# Tuning a nanobody against a DivIVA domain-containing protein

The target is a DivIVA domain-containing protein from Candidatus Moranbacteria bacterium.

Target sequence: MMTYDIDPNRSFEQNIFFEVKRRAHEQGVTDLNEYLDLVTEVIAEKLDDGVLTKHDDLTQLRSDLEHRFSELGDVTDEY

Starting nanobody, numbered sequentially along its chain: DVQLVESGGGLVQPGGSLRLSCAASESISSLNYIAWYRQGPGEQRELVAVIFSDGGTHYADSVKGRFTISRDNAKNMVYLLMSNLRPEDTAVYYCNRSSRGPWGQGTQVTVSS

Co-folded model of the target and the binder:
């Protein structure tokens, strides 16, 4: 059983997931591979902006966001 | 400021292979990531492959399993090995350390019989 216990990264993950979900909705993305494309694009943009740096745990962040793919189908979420 | 120059493009038949090169003017080990992008005729530029500073990689769904990004830190080079090429892979390919530019001249890949 895996549980989240990384508190310092939750706001980054939540902000990135929200942006990815918004783009996925706009583009009609429902496939895992297309979702991961969007995750990568958003992470690259956050690195460009300095919001993320190479000192962040990018491997864990990408893994955490991958596991949230199933949440994309909830069209009733508030944005 | 790091300068990145693309090369290795050309004309290739469907099913063929090609390796693109991205030469950096300075050490690539200090960059957060380097990525390949492409822009086909009448299309928007799209992300193709990324290699992050931790060695992690990501590939666009359209190229997954066919393209491989790699880097050689000693030579300050990033490569894109393209295999099983298809006509829809025809594009100008760019490497960049940023998703926003500035962009180089790119290198043309044309897949045609």
């Amino acid at each position: 059983m895996m549980t989240y216990d990384i508190d310092p990264n939750r706001s980054f993950e939540q902000n990135i997931f929200f942006e990815v979900k918004r783009r996925a909705h706009e583009q009609g993305v429902t496939d895992l591979n297309e979702y991961l494309d969007l995750v990568t694009e958003v992470i690259a943009e956050k690195l460009d902006d300095g919001v993320l740096t190479k000192h962040d745990d990018l491997t864990q962040l990408r893994s955490d966001l991958e596991h949230r793919f199933s949440e994309l189908g909830d069209v009733t979420d508030e944005y | 400021d790091v300068q990145l120059v693309e090369s290795g493009g050309g004309l290739v038949q469907p099913g063929g292979s090609l390796r693109l090169s991205c030469a950096a003017s300075e050490s690539i080990s200090s960059l957060n990531y380097i990525a390949w992008y492409r822009q086909g005729p009448g299309e928007q530029r799209e992300l193709v492959a990324v290699i992050f500073s931790d060695g992690g990689t990501h590939y666009a769904d359209s190229v997954k399993g066919r393209f491989t990004i790699s880097r050689d830190n000693a030579k300050n080079m990033v490569y894109l090995l393209m295999s099983n090429l298809r006509p829809e892979d025809t594009a100008v390919y760019y490497c960049n350390r940023s998703s926003r530019g500035p962009w180089g001249q790119g290198t043309q890949v044309t897949v045609s019989s």

All structures and effects described here are computed predictions, plausible but untested by experiment.

## Variant 1

What happens when the binder takes Tyr33 to Arg in CDR1 and Ser98 to Tyr in CDR3?

Prediction: The effect is strongly negative. Tyr33 originally lies against the target's Ala44, Leu47 and Asp48 and hydrogen-bonds to Asp48, which Ser98 only grazes. The variant has no reliable binding pose. Losing the ring may be responsible, but the added bulk at 98 could also matter.

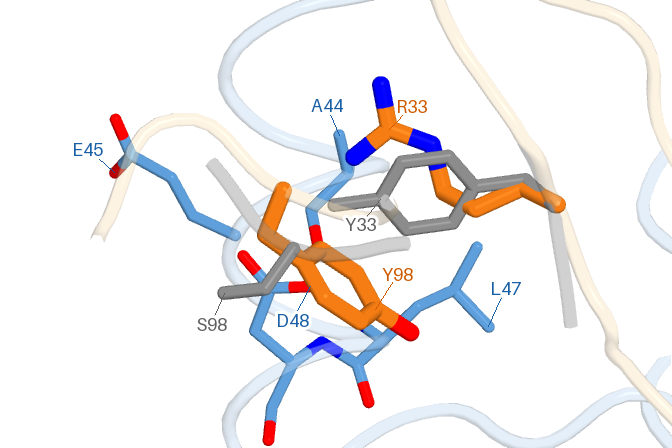
Tyr33 to Arg and Ser98 to Tyr, overlaid on the earlier pose near Ala44, Glu45, Leu47 and Asp48, with old side chains gray, new ones orange and target residues blue. The close-ups each come from a single predicted structure, whose polar contacts are dashed; only those that persist from model to model count as bonds in the text.

## Variant 2

How does Ser30 to Trp, in CDR1, fare?

Prediction: Predicted affinity falls. The serine just brushes the target's Lys54, and with tryptophan the binder's placement becomes uncertain. The large ring may be hard to accommodate beside this target loop.

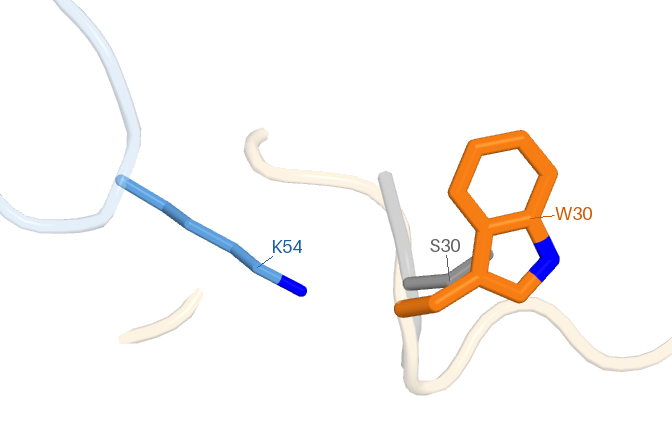
Ser30 to Trp, overlaid on the earlier pose beside target Lys54.

## Variant 3

What about Phe52 to Asp in CDR2, together with Ser98 to His?

Prediction: Predicted affinity falls steeply. Phe52 normally rests on the target's Ile43, Leu47, Leu58 and Arg62, while Ser98 hardly reaches Asp48. No dependable pose remains. A carboxylate probably suits that largely hydrophobic patch poorly, though the histidine's share is unknown.

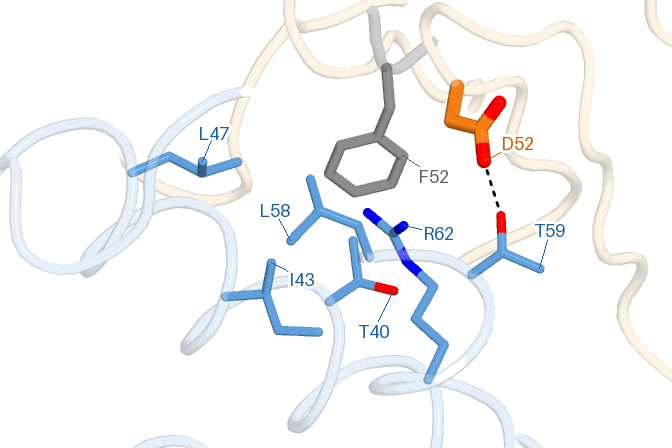
Phe52 to Asp, with target Thr40, Ile43, Leu47, Leu58, Thr59 and Arg62.

## Variant 4

What does Ser29 to Pro do in CDR1?

Prediction: The effect is essentially neutral. Both residues make only glancing contact with the target's Lys54, so this position seems to tolerate proline's rigidity. The starting sequence remains the best design so far.

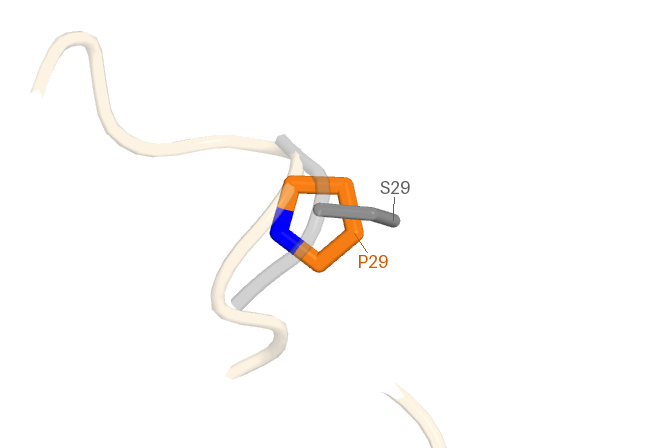
Ser29 to Pro, with no target residue near enough to draw.

## Variant 5

What follows from Tyr33 to Asp alone?

Prediction: The predicted effect is large and negative. The ring that covers the target's Ala44 and Leu47 and hydrogen-bonds to Asp48 is gone, and no convincing pose is found. Aspartate likely both removes packing and repels Asp48.

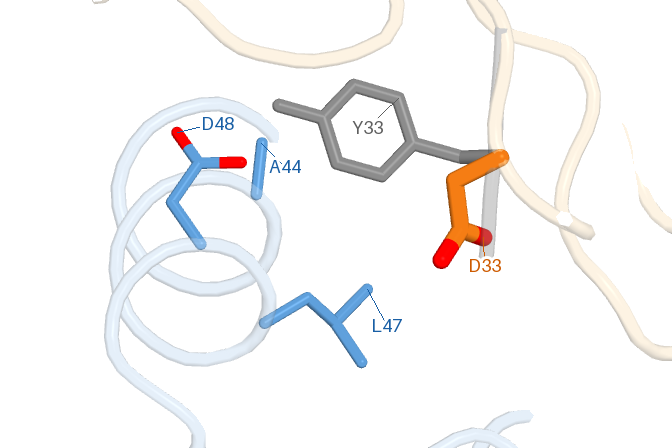
Tyr33 to Asp, overlaid on the earlier pose by target Ala44, Leu47 and Asp48.

## Variant 6

How do Tyr59 to Phe in CDR2 and Ser99 to Lys in CDR3 work together?

Prediction: They lower predicted affinity. Tyr59 only skims the target's Asp37, whereas Ser99 makes backbone and side-chain hydrogen bonds to Asp48. The variant's pose is uncertain. Lysine might seem suited to an acidic neighbor, and the contacts do not reveal which mutation costs more.

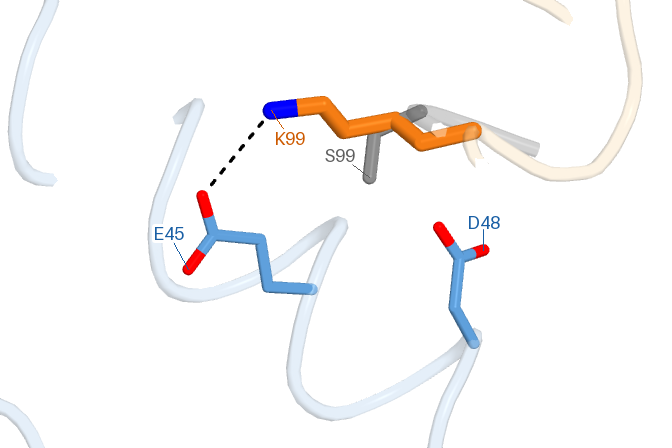
Ser99 to Lys, with target Glu45 and Asp48.

## Variant 7

What if Ser30 to Lys is paired with Gly56 to Ser in CDR2?

Prediction: The effect is negative. The original residues lie at the rim, Ser30 near the target's Lys54 and Gly56 near its Arg62, and the variant cannot be placed reliably. Repulsion between lysines or lost glycine flexibility could each contribute.

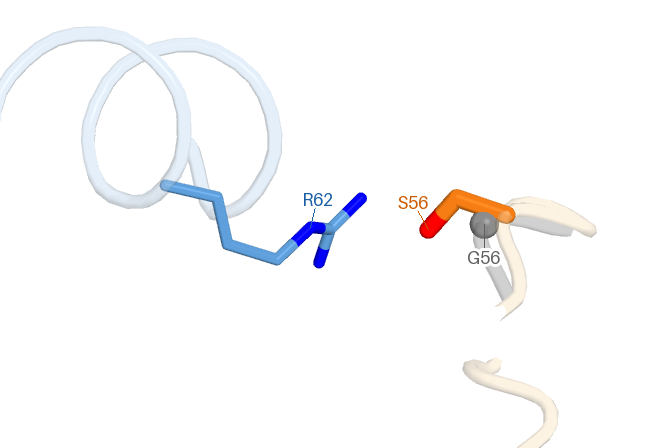
Gly56 to Ser, overlaid on the earlier pose beside target Arg62.

## Variant 8

What does Ser99 to Arg bring?

Prediction: Predicted affinity holds about level. Arginine keeps the backbone hydrogen bond to the target's Asp48, loses the side-chain one, and lies against Glu45, forming a salt bridge. The binder's Phe52 also picks up contact with Thr40. Gains and losses apparently cancel, and the starting design stays.

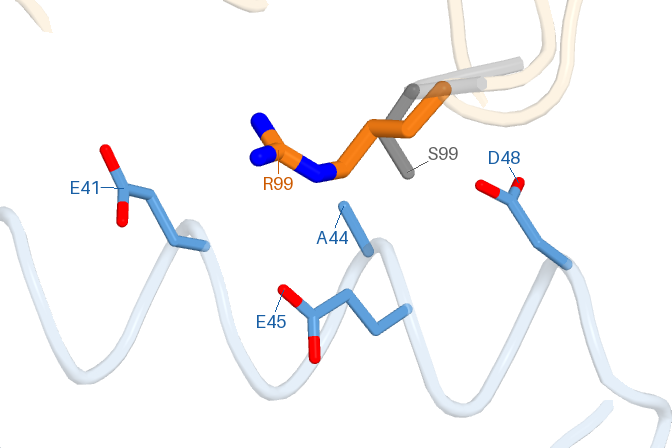
Ser99 to Arg, with target Glu41, Ala44, Glu45 and Asp48.

## Variant 9

How does the binder respond to Ser53 to Phe in CDR2?

Prediction: Predicted affinity rises sharply. Where serine scarcely meets the target's Lys54, phenylalanine settles against Thr53, Lys54 and Leu58. The ring probably extends the hydrophobic contact made by neighboring Phe52. This outweighs two losses: the hydrogen bond from the binder's Asn32 to the Lys54 backbone, and Val50's packing against target Thr40. This becomes the best design so far.

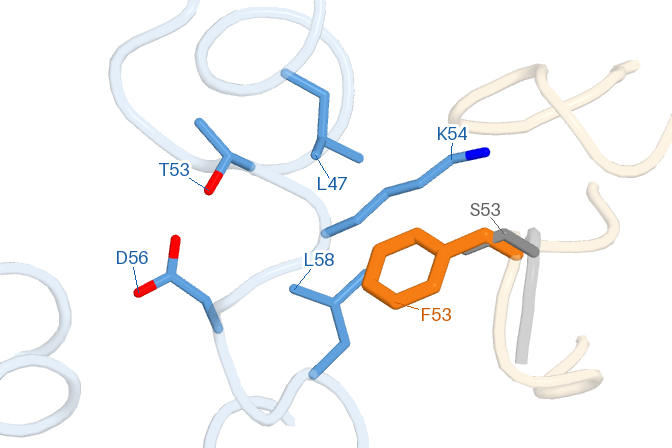
Ser53 to Phe, with target Leu47, Thr53, Lys54, Asp56 and Leu58.

## Variant 10

With Phe53 in place, what do Leu31 to Val in CDR1 and Val50 to Ile in CDR2 do?

Prediction: The predicted effect is positive. Position 31 stays at the fringe of the target's Lys54, but isoleucine's extra carbon restores packing against Thr40. That is a plausible source of the gain, although neither mutation is tested alone. Both are carried forward.

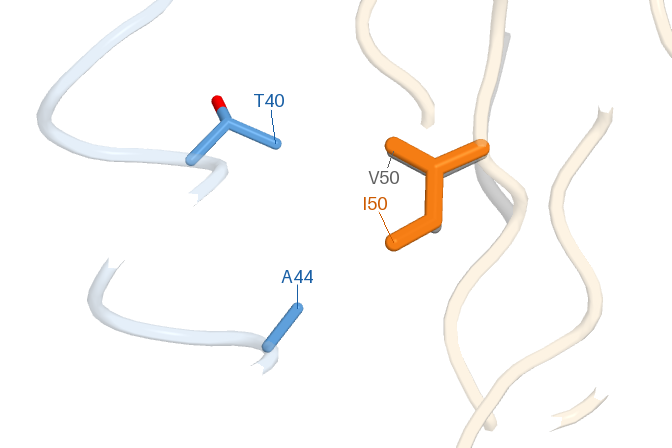
Val50 to Ile, with target Thr40 and Ala44.

## Variant 11

What comes of Ile50 to Met plus Thr57 to Asp, both in CDR2?

Prediction: Predicted affinity drops. Methionine reaches the target's Ala44 as well as Thr40, and position 57 keeps its backbone hydrogen bond to Arg62. These contacts offer no clear reason for the decline.

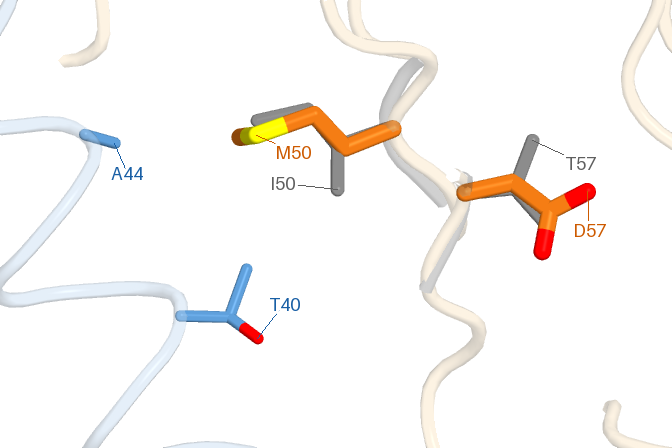
Ile50 to Met and Thr57 to Asp, with target Thr40 and Ala44.

## Variant 12

What is the effect of Val31 to Thr with Tyr33 to Phe?

Prediction: It is strongly negative. Position 31 still only grazes the target's Lys54. Phe33 keeps contact with Ala44 and Asp48 but loses Leu47 and, lacking a hydroxyl, the Asp48 hydrogen bond. The binder's Phe52 also slips off target Leu58, and its His58 no longer packs against Asp37. The hydroxyl may help seat the whole interface, though Thr31 cannot be ruled out.

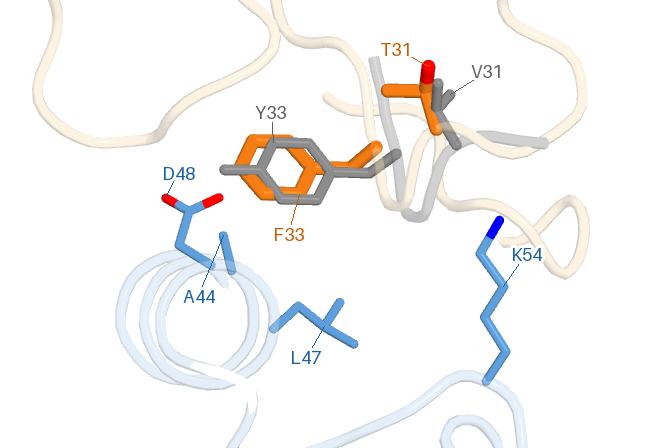
Tyr33 to Phe and Val31 to Thr, with target Ala44, Leu47, Asp48 and Lys54.

## Variant 13

How does Ile50 to Met fare by itself?

Prediction: Predicted affinity falls. Methionine again adds the target's Ala44 to its Thr40 contact, and the binder's Asp61 is no longer close to the like-charged target Asp31, yet neither brings a net benefit. Perhaps the stiffer, branched isoleucine fits better. This mutation could account for the decline in variant 11.

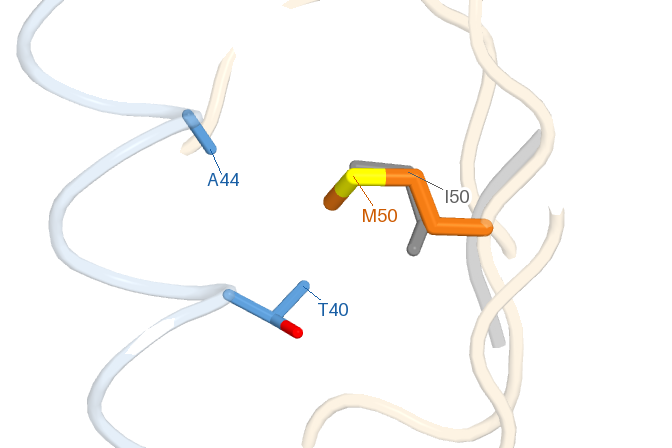
Ile50 to Met, with target Thr40 and Ala44.

## Variant 14

What if Thr57 to Asp is combined with Tyr59 to Gly?

Prediction: Predicted affinity rises. Position 57 retains its backbone hydrogen bond to the target's Arg62, and position 59 remains marginal to Asp37. The binder's Lys64 gains packing against target Asn33, but its His58 loses packing with Asp37 and a hydrogen bond to Thr40, and its Asp61 nears the like-charged Glu34.

These mixed shifts do not explain the gain. Attraction between Asp57 and Arg62, or a more flexible backbone at 59, may help. Both mutations join the best design so far.

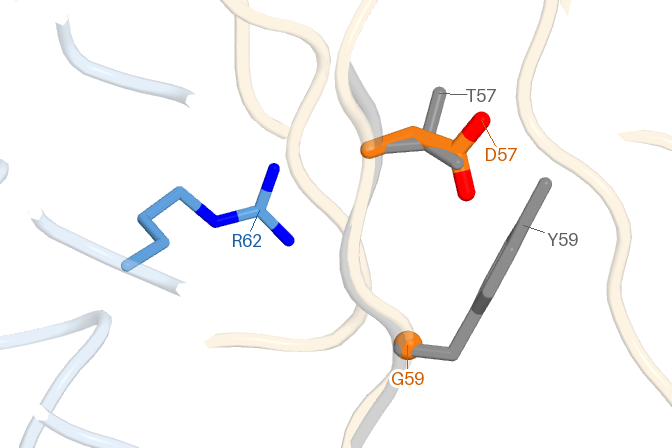
Thr57 to Asp and Tyr59 to Gly, with target Arg62.

## Variant 15

How do Tyr33 to Ile and Phe52 to Leu perform?

Prediction: The predicted effect is heavily negative. The two rings normally flank the target's Leu47, with Tyr33 also bonding to Asp48, and without them no trustworthy pose emerges. Both replacements are hydrophobic, suggesting that shape or hydrogen bonding matters too.

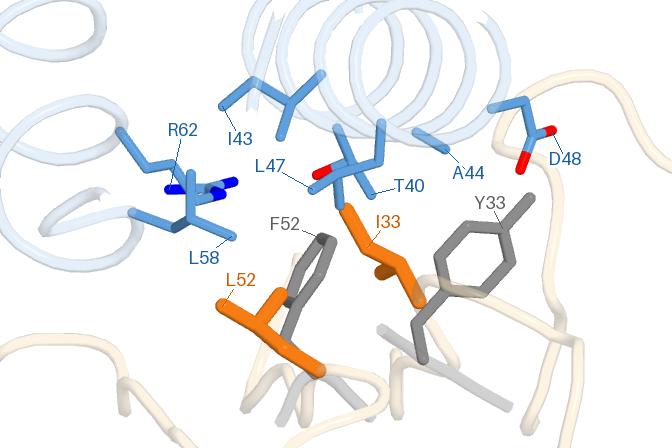
Phe52 to Leu and Tyr33 to Ile, with target Thr40, Ile43, Ala44, Leu47, Asp48, Leu58 and Arg62.

## Variant 16

What results from Val31 to Trp alongside Tyr33 to Ile?

Prediction: Predicted affinity falls a long way. Val31 has little contact beyond a brush with the target's Lys54, while Tyr33 supplies packing and the Asp48 hydrogen bond. The pose is again unresolved. Losing tyrosine is the likelier cause, though tryptophan may add crowding.

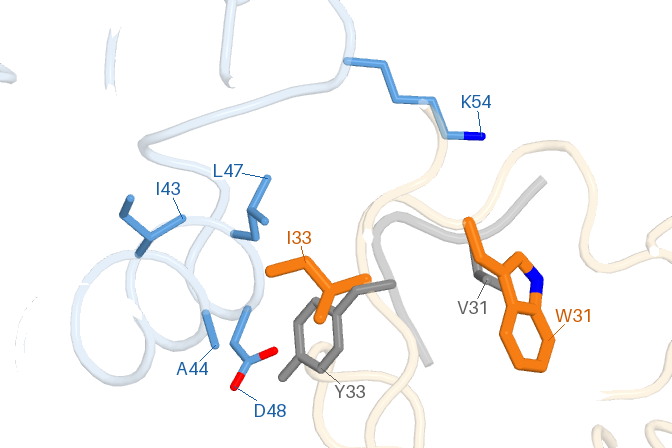
Tyr33 to Ile and Val31 to Trp, overlaid on the earlier pose by target Ile43, Ala44, Leu47, Asp48 and Lys54.

## The resulting design

Variant 14 is the best overall, with a confidently modelled interface and much higher predicted affinity than the start. It carries Leu31 to Val, Val50 to Ile, Ser53 to Phe, Thr57 to Asp and Tyr59 to Gly.

Final sequence: DVQLVESGGGLVQPGGSLRLSCAASESISSVNYIAWYRQGPGEQRELVAIIFFDGGDHGADSVKGRFTISRDNAKNMVYLLMSNLRPEDTAVYYCNRSSRGPWGQGTQVTVSS

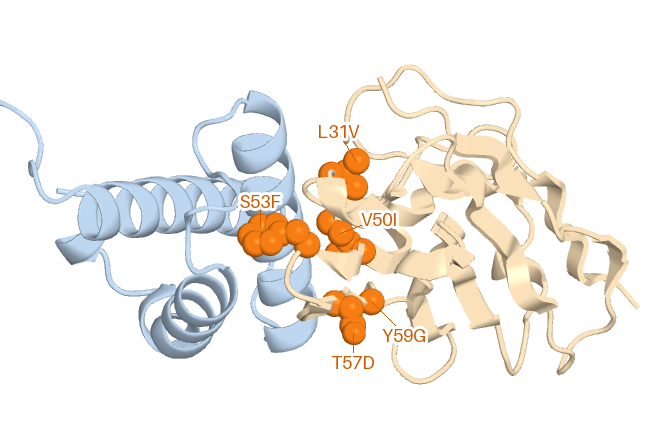
The final complex, with the target pale blue, the binder pale orange and the mutated side chains as orange spheres.

## What this target wants

The predictions favor three aromatic binder residues at the center. Tyr33 covers the target's Ala44 and Leu47 and hydrogen-bonds to Asp48, and every variant replacing it fares far worse. Phe52 sits on Ile43, Leu47, Leu58 and Arg62, although it is only ever changed alongside another residue. Phe53, the one mutation that brings a large predicted gain alone, extends the contact across Lys54 and Leu58.

Around them, the models favor branched, hydrophobic Ile50 against the target's Thr40, and Asp57 paired with Gly59. Polar binder residues line the edges: Asp54 bonds to target Thr59, His58 to Asp37, Lys64 to Asn33 and Ser99 to Asp48, while Arg100 forms a salt bridge with Asp49.

The predictions argue against giving up the rings at binder positions 33 and 52, especially for acidic residues, and against tryptophan at 30 or methionine at 50. Extra contacts alone, as with Arg99 and Met50, need not raise predicted affinity.